Engineer: An arginine on a target helix sits beside a stretch of largely hydrophobic strands. It belongs to a polymerase/histidinol phosphatase N-terminal domain-containing protein from Eubacteriales, and the design is a 64-residue minibinder.

The target sequence, possibly a single domain: MYKRLELHNHTNESDASCTCRELTELMADDQVDAFALTDHNTISGHKKIQAILEETHLPISFIPGMEYTTYYGHILCLNLKEYVPWENINKHKPELLFLAARAKGALVGIAHPFSYGWPFARVAGL

The starting binder: GLVYMPLRVRVGDGRWQILELIVEKEDVENFRELIINALKKAHGDDDEEYVKKIKIEIEVYELN

Co-folded model of the target and the binder:
Amino acid sequence: MYKRLELHNHTNESDASCTCRELTELMADDQVDAFALTDHNTISGHKKIQAILEETHLPISFIPGMEYTTYYGHILCLNLKEYVPWENINKHKPELLFLAARAKGALVGIAHPFSYGWPFARVAGL
Amino acid sequence: GLVYMPLRVRVGDGRWQILELIVEKEDVENFRELIINALKKAHGDDDEEYVKKIKIEIEVYELN
Repeated sequence: MYKRLELHNHTNESDASCTCRELTELMADDQVDAFALTDHNTISGHKKIQAILEETHLPISFIPGMEYTTYYGHILCLNLKEYVPWENINKHKPELLFLAARAKGALVGIAHPFSYGWPFARVAGL
Repeated sequence: GLVYMPLRVRVGDGRWQILELIVEKEDVENFRELIINALKKAHGDDDEEYVKKIKIEIEVYELN
């Protein structure tokens, strides 16, 4: 039996139009098993989603993450619970951000390495 | 070293969605564990029979 995970999602905490509640409810309505919040350069949505899940008891798991914007592209971090201040890290050496996030216990990857765009989990028509 | 990890994910209308990452090779099993733990949390941590039914396929490719 296959499980469905959505590991790259944005809200209006950064550059998408949906709220954290709208995203969480859309994921549950689509029967997604787990989803990550990976807004650009912020973790402000993490506590909002955690509160929504405690309130609603929806049978879906939340993975806290972030997508860092760098000179060479985007770095996706999963299981990131603390903001890493990437603006203090040399933007021409994204490997330093990679190491800093991994030191905080995050799982880190270079997103879209071949210029392929991810479909956004958008609240279409909502 | 770095490896290419094209993780396949199902989209809600039956389409497959590929999450393409370049990750540290030693982190691949940690990604597997992250996925397993997220699924356990969604279902219920104490259902060991459910966890045994989870199958996660992760393919990695060496860069170069």

What kind of evidence is there?

Analyst: Structures and binding effects alike are computed from modelled interfaces, not measured. Each step mutates the binder and is compared with the baseline, the best design so far.

Engineer: Start with L63V. Binder Leu63 is in a loop and makes no consistent contact with the target.

Analyst: Computed binding is about the same. Valine makes no lasting contact either, so the starting design remains the baseline.

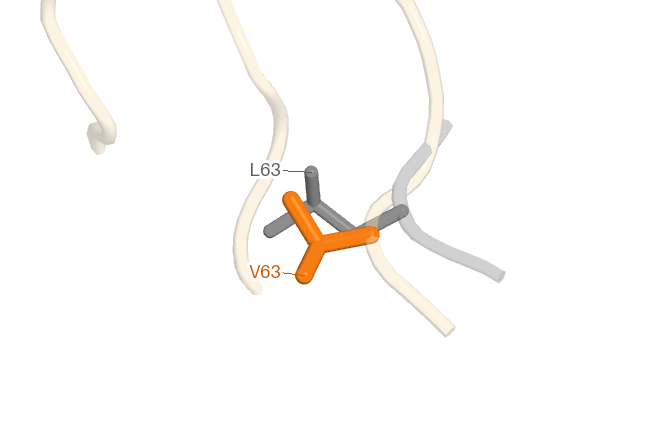
L63V with no target residue near enough to draw; close-ups show the old side chain in gray, the new in orange and target residues in blue. Only one of the repeated predictions is pictured each time, with dashes for its possible hydrogen bonds; the text goes by what most predictions agree on, which may be fewer bonds.

Engineer: What about R10K with L34Q? Arg10, in the first strand, lies against target Arg4 and hydrogen-bonds to it through the backbone. Leu34, in the first helix, rests on target Ile63, Leu78, Asn79 and Leu107.

Analyst: The pair scores below the baseline and is dropped. Its placement on the target is uncertain. A polar glutamine may suit that greasy patch poorly, but the two effects cannot be separated.

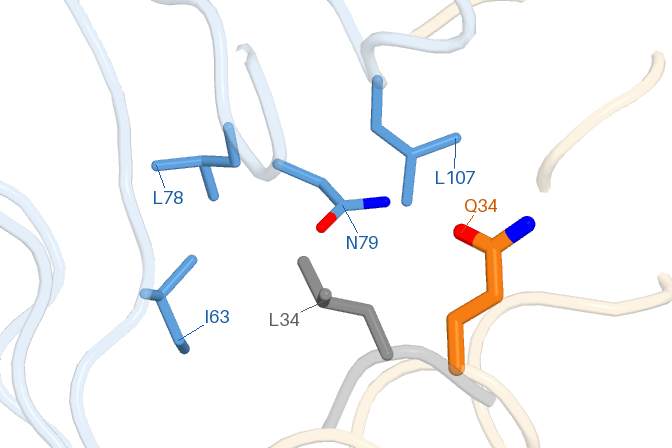
L34Q laid onto the earlier pose, with target Ile63, Leu78, Asn79 and Leu107.

Engineer: And R15P? Arg15 is a loop residue with no regular target partner.

Analyst: Computed binding goes up sharply, and R15P enters the baseline. Proline has no steady contact here either, but elsewhere Tyr4 gains target Pro113, Phe31 gains target Val108, and Leu39 trades target Lys3 and Asp33 for Leu5. Proline restricts the backbone, so it may set the loop in a shape that seats the binder better.

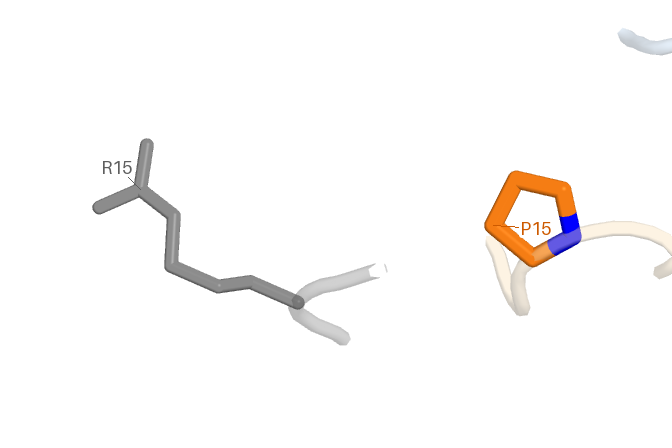
R15P with the old binder laid onto the new pose and no target residue near enough to draw.

Engineer: Take G14L with F31M. Gly14, in that loop, grazes target Tyr2, while helical Phe31 sits against target Leu107 and Val108.

Analyst: The calculation strongly disfavors this pair, so neither is kept. No reliable pose emerges. Leucine might block a turn that glycine allows, though the methionine could also contribute.

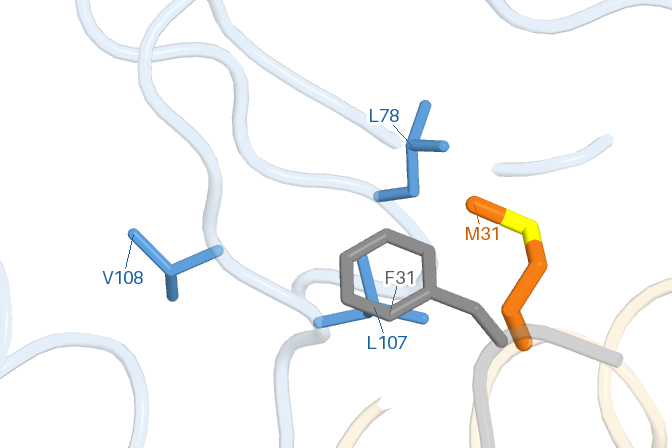
F31M with target Leu78, Leu107 and Val108.

Engineer: How does D13E fare? Loop residue Asp13 has no persistent hold on the target.

Analyst: It scores level with the baseline, which stands. Glutamate keeps the charge, and its extra length finds no steady partner.

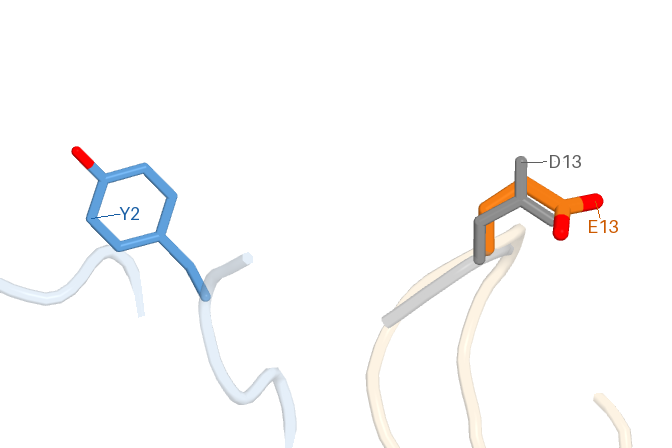
D13E with target Tyr2.

Engineer: Suppose the same aspartate changes through D13Q, along with L21M. Leu21, in the second strand, lies on target Leu76, Gly109 and Ala111.

Analyst: Predicted affinity hardly moves, and the baseline holds. Gln13 stays free of the target. Met21 keeps target Leu76 and Gly109 but not Ala111, and binder Leu19 loses target Leu76. Another hydrophobic side chain seems acceptable here.

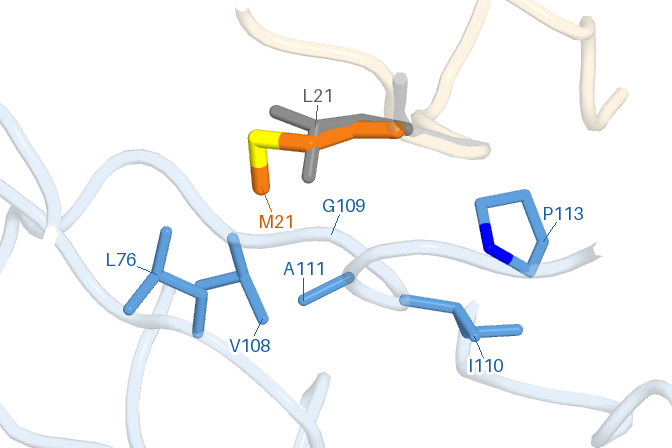
L21M with target Leu76, Val108, Gly109, Ile110, Ala111 and Pro113.

Engineer: What of E33S? Glu33 is in the first helix, without a stable target contact.

Analyst: The calculation has no real preference, so glutamate stays. Serine also lacks a partner, and binder Leu2 loses target Ala124 at no evident cost.

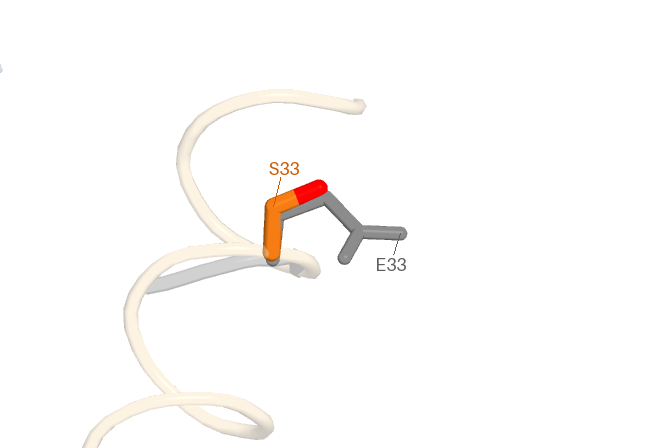
E33S with no target residue near enough to draw.

Engineer: Now D13E with L63I, both at loop positions that lack steady contacts.

Analyst: Again computed binding is essentially unchanged, as is the baseline. Neither conservative replacement engages the target.

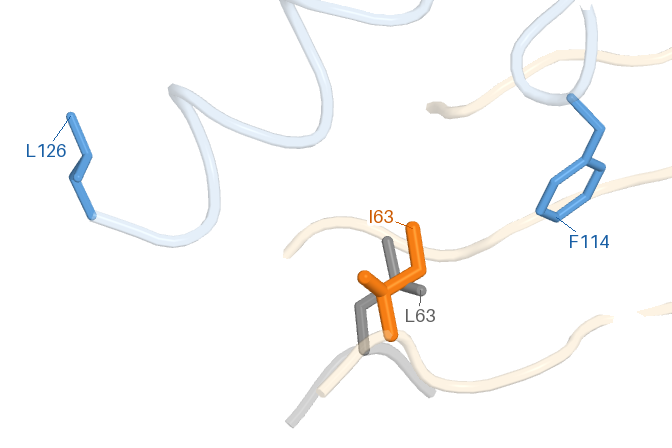
L63I with target Phe114 and Leu126.

Engineer: Consider L2I. Leu2, in the first strand, touches target Phe98 and Ala124.

Analyst: No appreciable change in affinity is expected, and leucine is retained. Isoleucine only brushes target Val123 and Leu126, which suggests the old contacts contribute little.

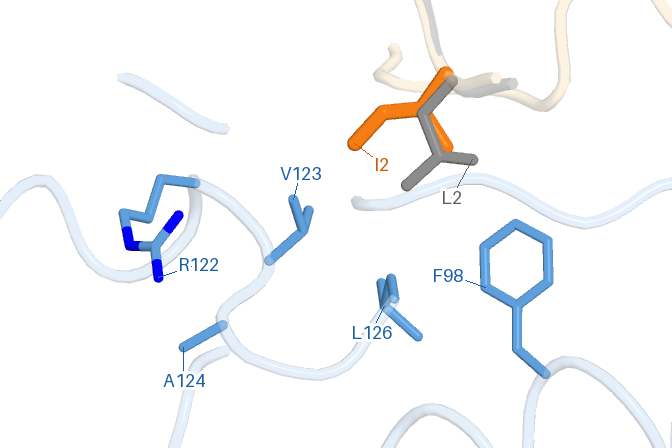
L2I with target Phe98, Arg122, Val123, Ala124 and Leu126.

Engineer: And L34F? In the baseline, Leu34 nestles against target Leu78, Asn79 and Leu107.

Analyst: This variant is predicted to bind more weakly and is set aside. The ring keeps those partners and adds target Ile63, but binder Asp27 and Asn30 both lose target Leu107. Its bulk may push that part of the helix away.

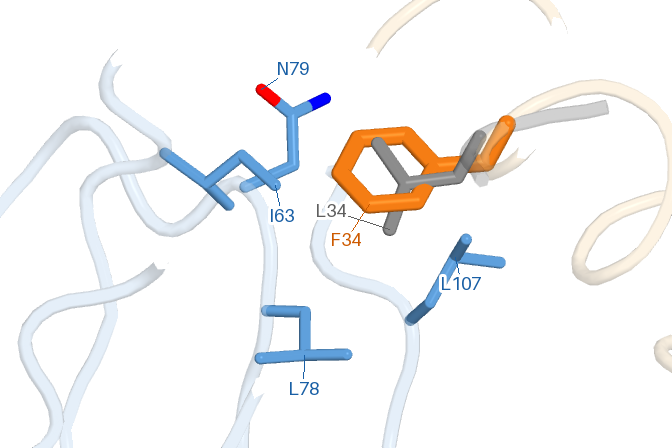
L34F with target Ile63, Leu78, Asn79 and Leu107.

Engineer: Further along that helix is K41R. Lys41 leans on target Ser61.

Analyst: It scores about even, so lysine stays. Arginine hydrogen-bonds to target Ser61 and the backbone of Phe62, but such bonds may do little more than replace bonds to water.

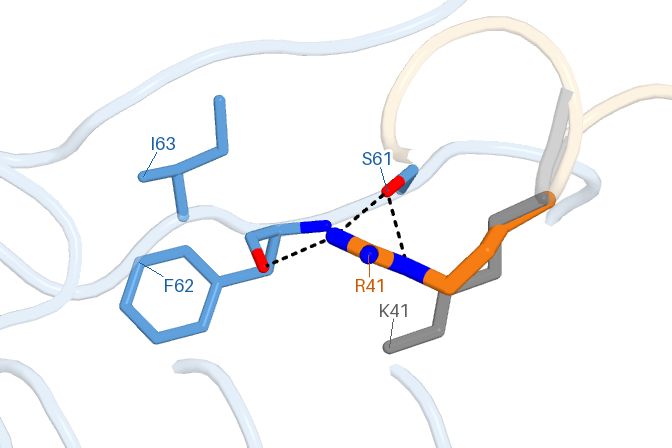
K41R with target Ser61, Phe62 and Ile63.

Engineer: What happens with E24I and L63V together? Glu24, in the second strand, lies against target Phe98 and Arg102. Leu63 still has no steady partner.

Analyst: They are expected to enhance affinity, and both join the baseline. Ile24 keeps the same partners, Val63 just grazes target Ala121, and binder Glu26 loses its salt bridge to target Arg102. L63V alone was neutral on the starting design, so E24I is the likelier cause. Isoleucine probably suits the aromatic ring and the arginine's hydrocarbon stem better than a carboxylate does.

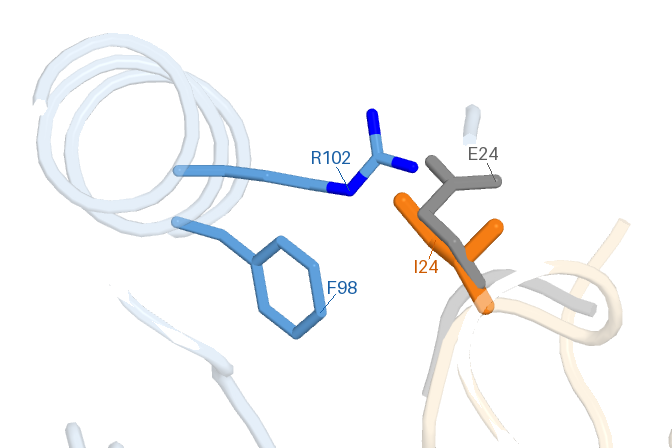
E24I with target Phe98 and Arg102.

Engineer: Next is V11N with I22Y. Val11, in the first strand, touches target Lys3. Ile22, in the second, pairs backbone to backbone with target Ile110, and its side chain meets Ile110 and Pro113.

Analyst: Computed binding goes down steeply, and both are discarded. Asn11 only skims target Glu6. Tyr22 keeps its hold on target Ile110 but exchanges Pro113 for Tyr116 and Phe120. Binder Leu2 changes partners, Leu39 regains target Lys3, and Tyr4 loses target Pro113 and Phe114. The new ring may crowd that loop, though the asparagine could be responsible too.

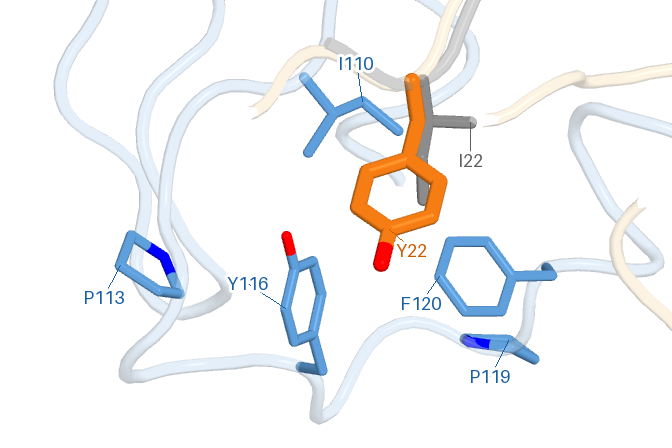
I22Y with target Ile110, Pro113, Tyr116, Pro119 and Phe120.

Engineer: How about D27E? Asp27, in the first helix, forms a salt bridge with target Arg102 and touches Leu107.

Analyst: It is expected to reduce affinity, so aspartate remains. Glutamate preserves the salt bridge but loses target Leu107. The shorter acid apparently fits both partners at once.

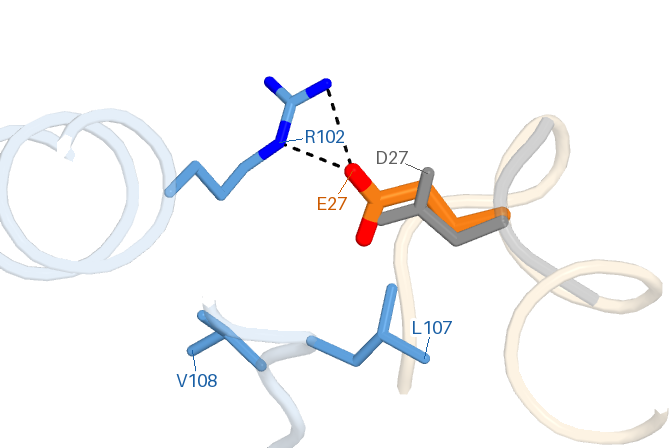
D27E with target Arg102, Leu107 and Val108.

Engineer: And Q17T? Gln17, in the second strand, rests on target Leu5.

Analyst: The variant is predicted to bind more tightly and becomes the baseline. Threonine hydrogen-bonds to the backbone of target Leu5 and fits against both Leu5 and Leu7. Its hydroxyl and methyl plausibly suit this mix of polar backbone and oily side chains, and its branched shape favors a strand.

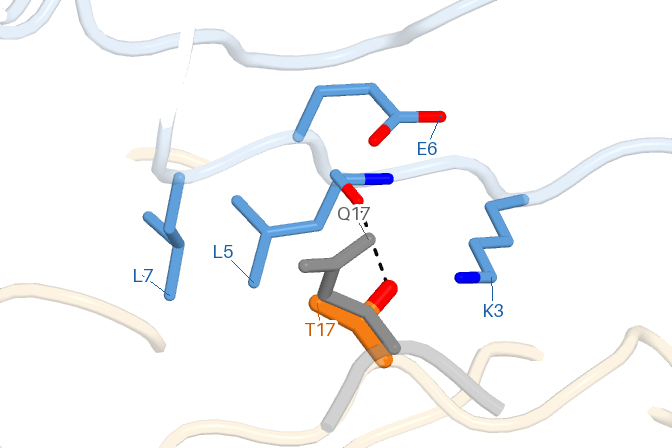
Q17T with target Lys3, Leu5, Glu6 and Leu7.

Engineer: What does L21I do? Leu21 still covers target Leu76, Gly109 and Ala111.

Analyst: The calculation rates the two alike, so leucine stays. Like methionine, isoleucine loses only target Ala111. Binder Glu20 gains a backbone hydrogen bond with target His112, and Ile22 reaches target Trp118 and Ala121, perhaps compensating.

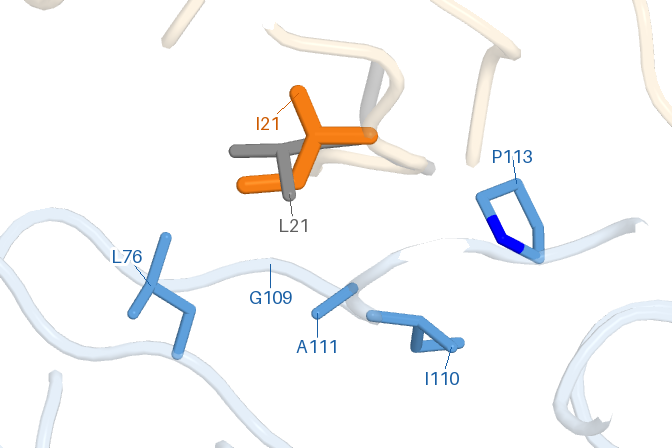
L21I with target Leu76, Gly109, Ile110, Ala111 and Pro113.

Engineer: Take L2F with F31D. Leu2 now touches target Leu126, and Phe31 lies on target Leu107 and Val108.

Analyst: Computed binding stays about level, and neither is adopted. The binder shifts: Phe2 meets target Glu95, Phe98, Val123 and Leu126, while Asp31 keeps Leu107 and forms a salt bridge with Arg102. Binder Val11 moves from target Arg4 to Leu5, and Pro15 from target Met1 and Tyr2 to Arg4. Gains may offset losses, but in this combination position 31 can do without a ring.

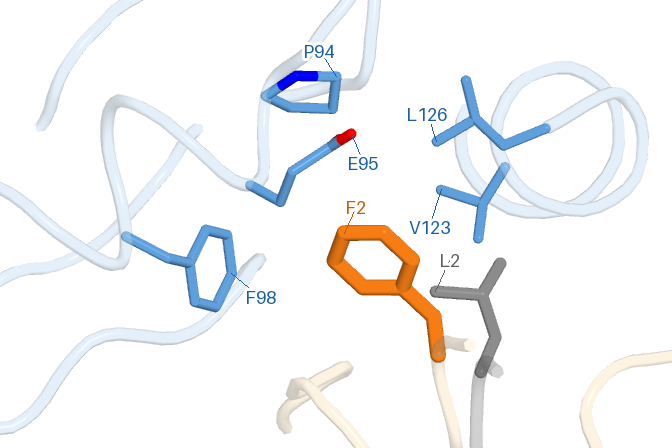
L2F with the old binder laid onto the new pose, beside target Pro94, Glu95, Phe98, Val123 and Leu126.

Engineer: What about V23Q? Val23, in the second strand, makes only glancing contact with target Val108 and Gly109.

Analyst: Glutamine scores below valine and is not kept. It lightly touches the same residues plus target Phe98, while binder Leu21 loses target Ala111 and Phe31 loses target Val108. A longer, polar side chain may unsettle the packing around it.

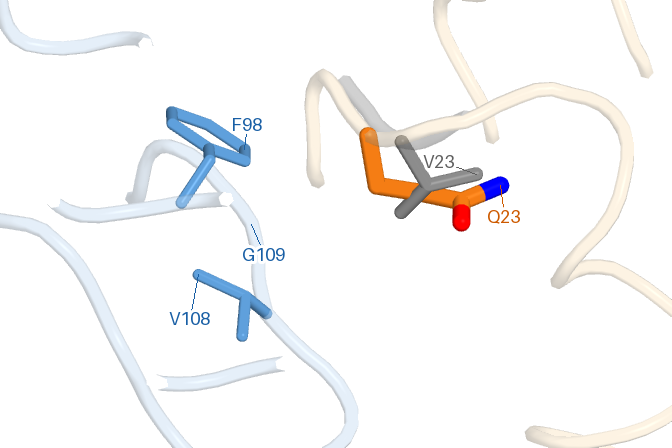
V23Q with target Phe98, Val108 and Gly109.

Engineer: And V63I, in the loop where Val63 brushes target Ala121?

Analyst: Predicted affinity is much the same, so valine remains. Isoleucine has no lasting contact, consistent with a peripheral position.

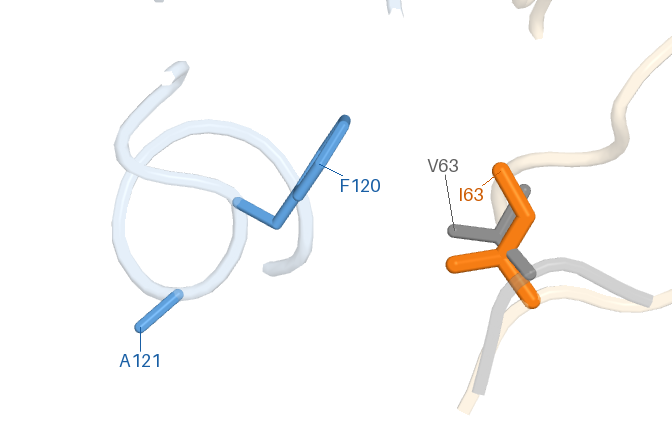
V63I with target Phe120 and Ala121.

Engineer: Which design comes out best overall?

Analyst: The one carrying R15P, Q17T, E24I and L63V. It scores far above the start, with a confidently modelled interface.

Its sequence: GLVYMPLRVRVGDGPWTILELIVIKEDVENFRELIINALKKAHGDDDEEYVKKIKIEIEVYEVN

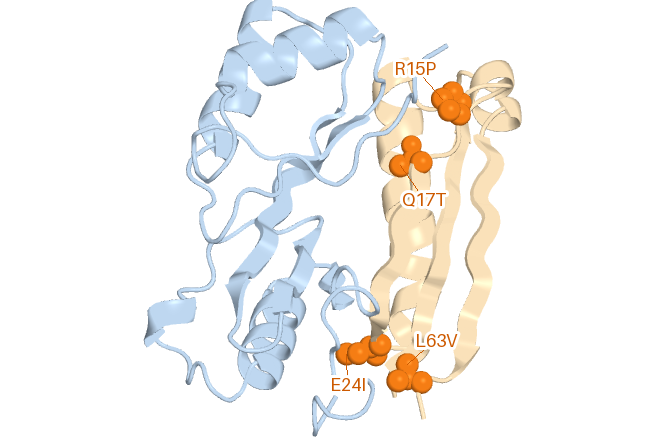
The final complex, with the target in pale blue, the binder in pale orange and side chains that differ from the start as orange spheres.

Engineer: So what does this target want from a binder?

Analyst: The predictions favor a mostly hydrophobic strand and helix, with well-placed polar contacts. On the strand, Ile22 pairs with the backbone of target Ile110, position 21 accepts leucine, isoleucine or methionine over target Leu76, and isoleucine at 24 suits target Phe98 and Arg102. Threonine is favored at 17, beside target Leu5 and Leu7, and proline at 15, which in the final model lies against target Met1, Tyr2 and Lys3. Binder Tyr4 covers target Pro113 and Phe114.

On the helix, the predictions favor a short acid at 27 for target Arg102, and leucine at 34 against target Leu78, Asn79 and Leu107. They disfavor glutamate at 27, phenylalanine at 34 and glutamine at 23, along with the pairs R10K with L34Q, G14L with F31M, and V11N with I22Y. The substitutions tried at 13, 33, 41 and 63 make little difference, and extra contacts alone do not ensure tighter computed binding.